Q: The target is 2-oxo-4-hydroxy-4-carboxy-5-ureidoimidazoline decarboxylase from Actinomycetes.

Target sequence: MRQLSQEDLRACCASTAWVAAVSERQPYGDLAALTEASEAAMATLSWADVEEALAAHPRIGERPAGERKEAAWSRKEQAGTATAGQAVLDAIREGNAAYEERFGHVYLVCATGRSAEEMLARLRGRLGSDAETERETVRGELSAIVRLRLARLWEGER

Starting minibinder sequence: SGDPLFNILANMFPEERREFFKKNRGVVAALVNDYLFDAENVEEVMLSLSDEEFDALLDEYLESPLVKQIFREFYEFVKEEANQ

Computed backbone of the complex, before any changes:
């Protein structure tokens, strides 16, 4: 039987309601019991609870060096076709900007095991979803991320 | 808004990021190039730098410790791949 700290639980999912629900059912005998409790808690979250977890999702707001400084490196003024990697990156950025404008929150995806091209295709498909469908997709992605984090926490990996 | 690839990578543990680097090397190289270099062959530029020089660029152009860690992990990945 294991007792997990509030800090460790919050690192897995930053929803106050989720942390409280999972904490109430401690201690846990194995990862399967913890995962079941987590998924039961996820199913009870209001959209506001999900938004609380999304707001804690890391937001790295740094801009490319060319926008922040006229850097020692060459500017991107040079003519030429973007590499395939750059083209995919630019497309993901464009889709993400449209996504955030439409839905009002971060684009959440469990990217484990996926290529950048697969993530782009999913982003484009989700951008076309109605709001209710997208909220259900977000819940699924959050649950998948939380499941992975709980497995890591239980196994003691860093 | 932030850069979506950073958000995605930030949700991974280091070993998961390494697998992402293997599968998505060109996209991650483009990301590093946008923030640090603007070079035609970013990996050659990275391999031309000492660890100290690369760390200095991280500190000069970036503020987030997590972004610096992710870029440092990719720099190590590129060096390891060049040794194989």

All structures and changes in binding here are predicted, not measured.

The binder's Ile8 rests against target Val109 and Met119. Does predicted binding rise after Ile8→His?

A: No, it is predicted to fall sharply, and the parent sequence stays. No reliable bound arrangement emerges. A polar ring probably suits this hydrophobic patch much less well than isoleucine.

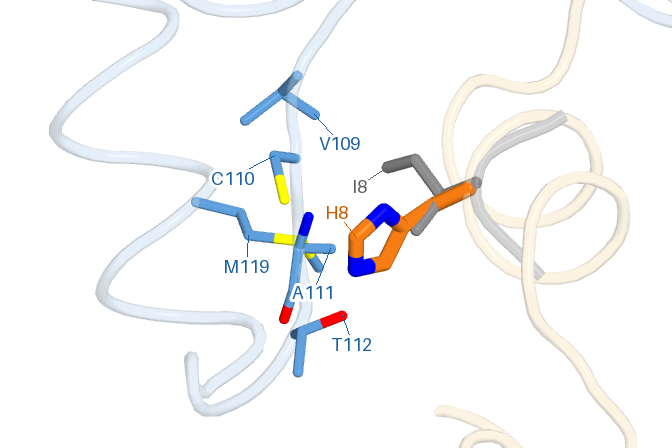
Ile8→His overlaid on the parent's pose, with the old side chain gray, the new one orange, and target residues including Val109 and Met119 blue. Each close-up shows one of several predicted models, with close polar atoms joined by dashes; only those that persist from model to model count as bonds in the text.

Q: Binder Val67 only grazes target Ile60 and Glu62. Is Val67→Ala expected to improve binding, or is it a liability?

A: It greatly improves predicted binding, and this variant becomes the parent sequence. Ala67 settles against target Ile60, while binder Glu16 trades its salt bridge with target Arg152 for contact with Thr112. The smaller side chain may let its helix fit more snugly.

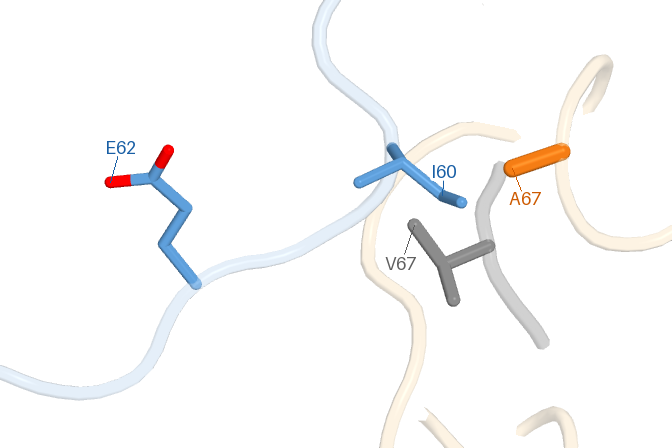
Val67→Ala beside target Ile60 and Glu62.

Q: Would Glu16→Tyr, at the position now touching target Thr112, make the binder better?

A: Probably not; it looks far worse and is dropped. The binder has no convincing placement, so contacts cannot explain why. A bulky, uncharged ring may fit poorly near target Arg152.

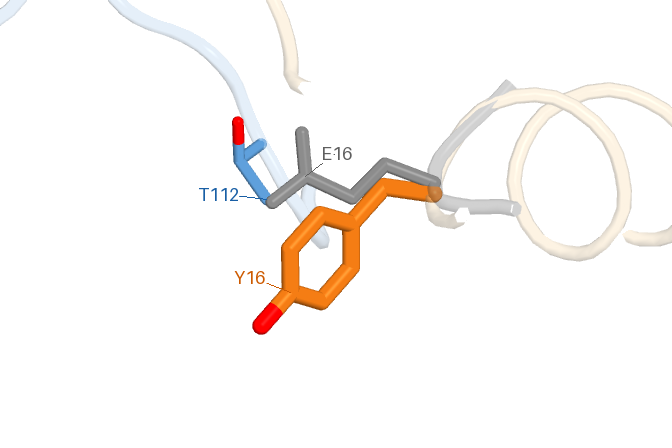
Glu16→Tyr overlaid on the parent's pose, near target Thr112.

Q: Binder Tyr61 leans on target Lys69. Relative to the parent sequence, is Tyr61→Trp predicted to bind more tightly or more loosely?

A: Neither; computed affinity is about the same, so tyrosine stays. Trp61 meets target Arg63 and Arg68 instead, perhaps an even exchange of partners.

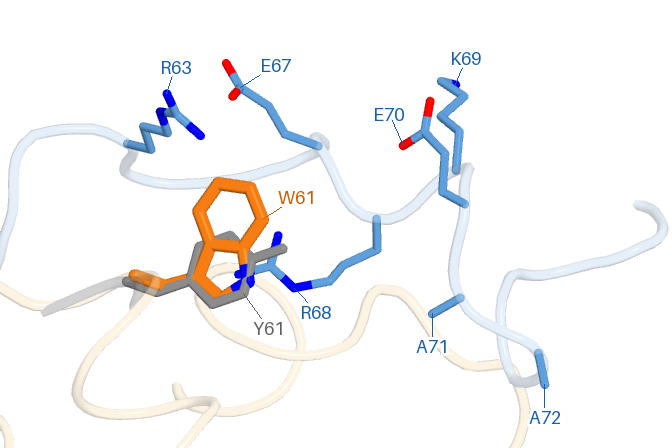
Tyr61→Trp among target Arg63, Arg68 and Lys69.

Q: Binder Ala30 touches target Gln86 and Leu89. What verdict would you give Ala30→Leu?

A: Unfavourable; predicted binding goes down, and the mutation is left out. Leu30 touches target Gly85 and Gln86 but not Leu89, and binder Val27 loses target Val88. Leucine may be too large for this close approach between helices.

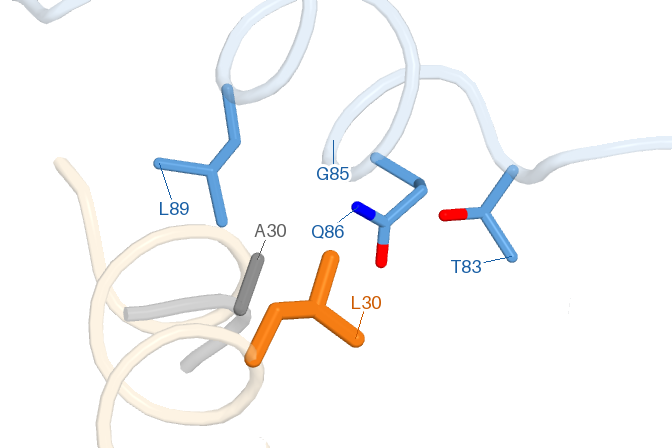
Ala30→Leu opposite target Gly85, Gln86 and Leu89.

Q: The next step replaces the same alanine, against target Gln86 and Leu89. Does predicted binding rise after Ala30→Thr?

A: No, it is predicted to stay about flat, and alanine remains. Thr30 keeps both partners and adds target Gly85, though binder Val27 loses target Leu89. There seems to be room for a modest increase in size, but no reward for it.

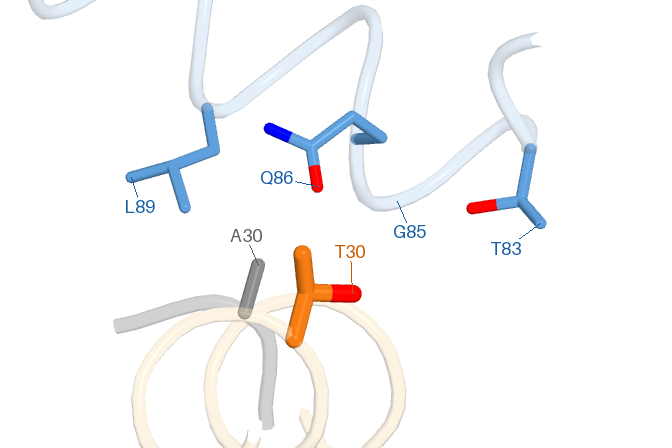
Ala30→Thr facing target Gly85, Gln86 and Leu89.

Q: Binder Phe6 lies against target Pro58 and Ile60. Should we expect Phe6→Leu to help binding, or to be a liability?

A: It improves modelled binding and joins Ala67 in the parent sequence. Leu6 keeps target Ile60, and the binder shifts, with its Asn7 hydrogen-bonding to the Ile60 backbone and its Asn11 to target His57. Removing the ring may let these polar groups line up while preserving hydrophobic contact.

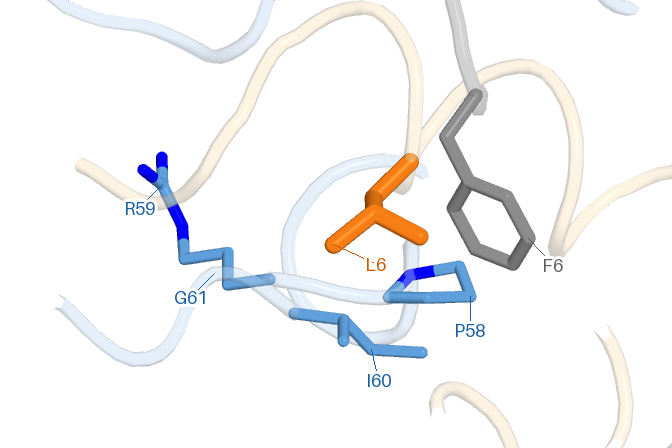
Phe6→Leu beside target Pro58, Arg59, Ile60 and Gly61.

Q: Binder Gly26 just brushes target Gly85. Would Gly26→Tyr make the binder better?

A: Probably not; it looks much worse, so glycine stays. The prediction yields no dependable complex. There may be too little room for a large ring where these helices meet.

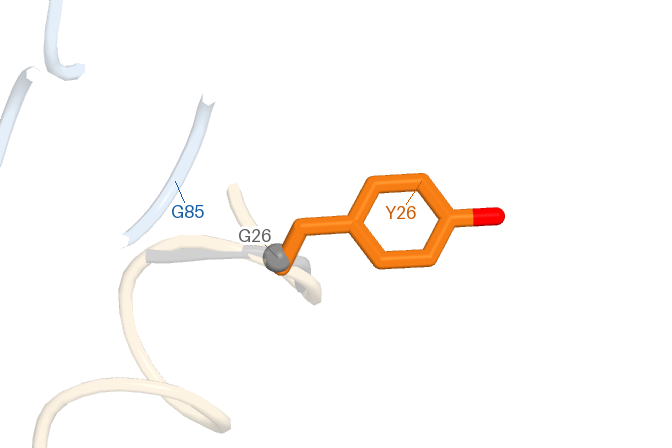
Gly26→Tyr overlaid on the parent's pose, opposite target Gly85.

Q: Binder Tyr35 contacts target Glu62. Is Tyr35→Trp modelled as a tighter or a looser binder than the parent sequence?

A: Neither; predicted affinity roughly matches, and the mutation is not kept. Trp35 contacts target Gly61 and Arg63. Binder Asp34 gains a salt bridge to that arginine but loses its hydrogen bond to target Gln86, so the changes may cancel.

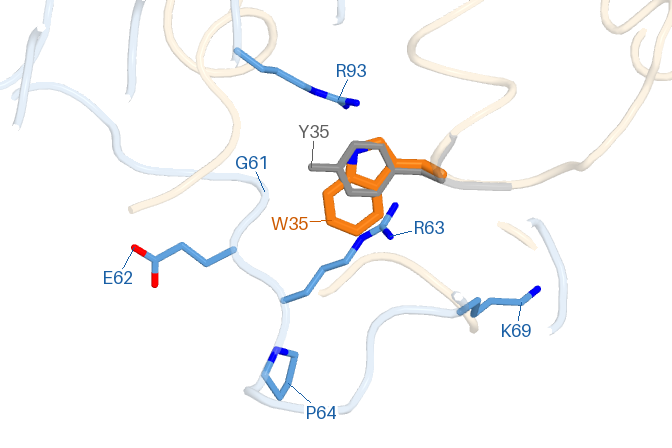
Tyr35→Trp along target Gly61, Glu62, Arg63 and Pro64.

Q: Binder Asn24 sits against target Ser115 and Ala116 and hydrogen-bonds to the backbones of Arg114 and Ala116. What is your verdict on Asn24→His?

A: Unfavourable; computed binding drops steeply, so asparagine stays. His24 keeps the bond to target Ala116 but loses the one to Arg114, and binder Lys23 and Val27 lose contacts nearby. The ring probably cannot reproduce the geometry of asparagine's compact amide.

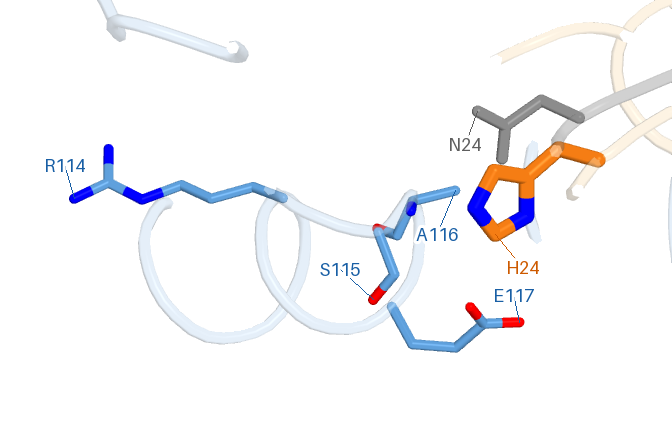
Asn24→His beside target Arg114, Ser115 and Ala116.

Q: Binder Glu16 still touches target Thr112. Does predicted binding rise after Glu16→Asp?

A: Yes, it is predicted to rise, and Asp16 enters the parent sequence. It forms a salt bridge with target Arg152. The shorter acid probably positions its charge better, whereas the earlier tyrosine offers no charge at all.

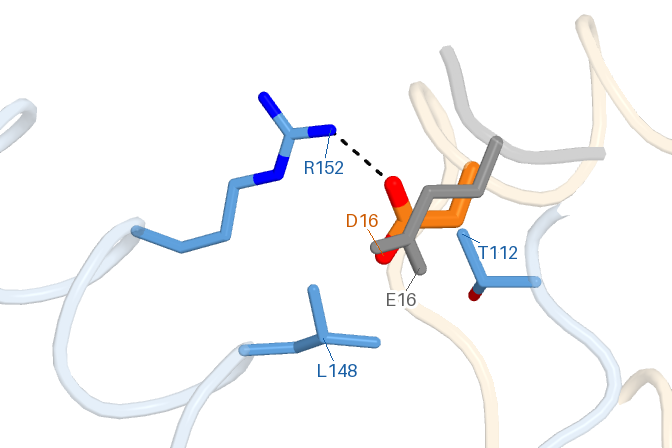
Glu16→Asp near target Thr112, Leu148 and Arg152.

Q: Binder Phe13 rests on target Arg149 and Arg152. Is Phe13→Asp likely to be an improvement or a liability?

A: It is a severe liability for predicted binding and is dropped. Asp13 makes a salt bridge with target Arg152 but loses Arg149. Another charge, when binder Asp16 already pairs with Arg152, apparently cannot replace the ring's broad contact.

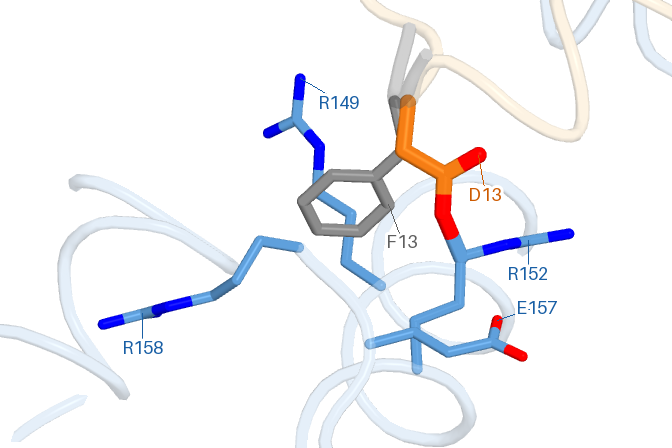
Phe13→Asp among target Arg149, Arg152, Glu157 and Arg158.

Q: The backbone of binder Glu63 hydrogen-bonds to target Glu62. Would Glu63→Pro make the binder better?

A: Probably not; it looks worse, and the parent sequence stands. Pro63 touches target Glu62 without the hydrogen bond. Proline has no backbone NH to donate, which plausibly explains the loss.

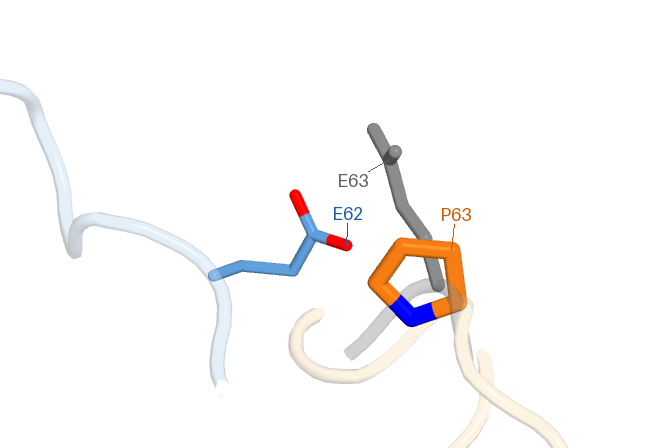
Glu63→Pro beside target Glu62.

Q: Binder Glu15 lies against target Arg152. Is Glu15→Pro expected to bind more tightly or more loosely than the parent sequence?

A: Neither; modelled affinity is much the same, so glutamate stays. Pro15 still touches target Arg152, suggesting that this contact needs no charge. Proline is also often tolerated near the start of a helix, as here.

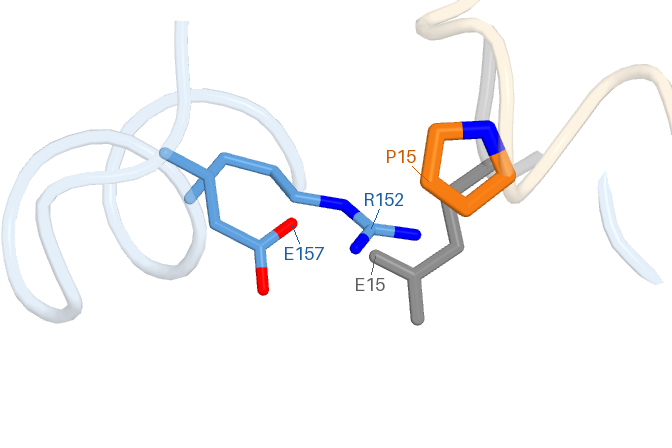
Glu15→Pro near target Arg152 and Glu157.

Q: Binder Leu57, in the fourth helix, has no lasting contact with the target. What verdict would you give Leu57→Met?

A: Neutral; predicted binding is essentially flat, and leucine stays. Met57 finds no steady partner either, so this conservative swap probably matters little to the interface.

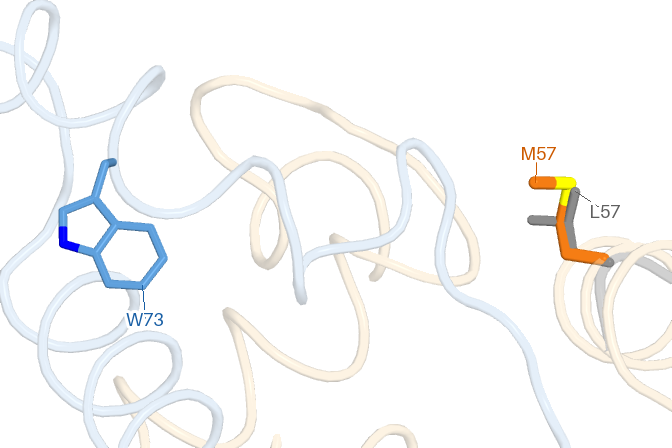
Leu57→Met with target Trp73.

Q: Which design comes out best overall?

A: The one carrying Val67→Ala, Phe6→Leu and Glu16→Asp. It has a confidently modelled interface and is predicted to bind far better than the start.

Its sequence: SGDPLLNILANMFPEDRREFFKKNRGVVAALVNDYLFDAENVEEVMLSLSDEEFDALLDEYLESPLAKQIFREFYEFVKEEANQ

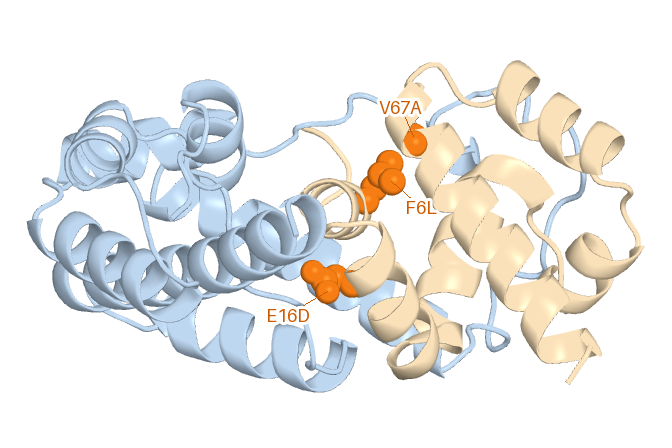
The whole complex, with the target pale blue, the binder pale orange, and binder Leu6, Asp16 and Ala67 as orange spheres.

Q: What does this target want from a binder?

A: The predictions favour hydrophobic Ile8 against target Val109 and Met119, aromatic Phe13 across target Arg149 and Arg152, and Asn24's amide on the backbone of target Arg114 and Ala116. They prefer a short acid at binder position 16 to pair with target Arg152, and trimmer nonpolar side chains, Leu6 and Ala67, around target Ile60. Binder Asn7 and Asn11 add modelled hydrogen bonds, though no step tests them.

On the binder, the predictions argue against bulk at positions 16, 26 and 30, histidine at 8 or 24, trading the ring at 13 for an acid, and proline at 63, where the backbone donates a hydrogen bond. Larger rings at 35 and 61 change the contacts without improving predicted binding.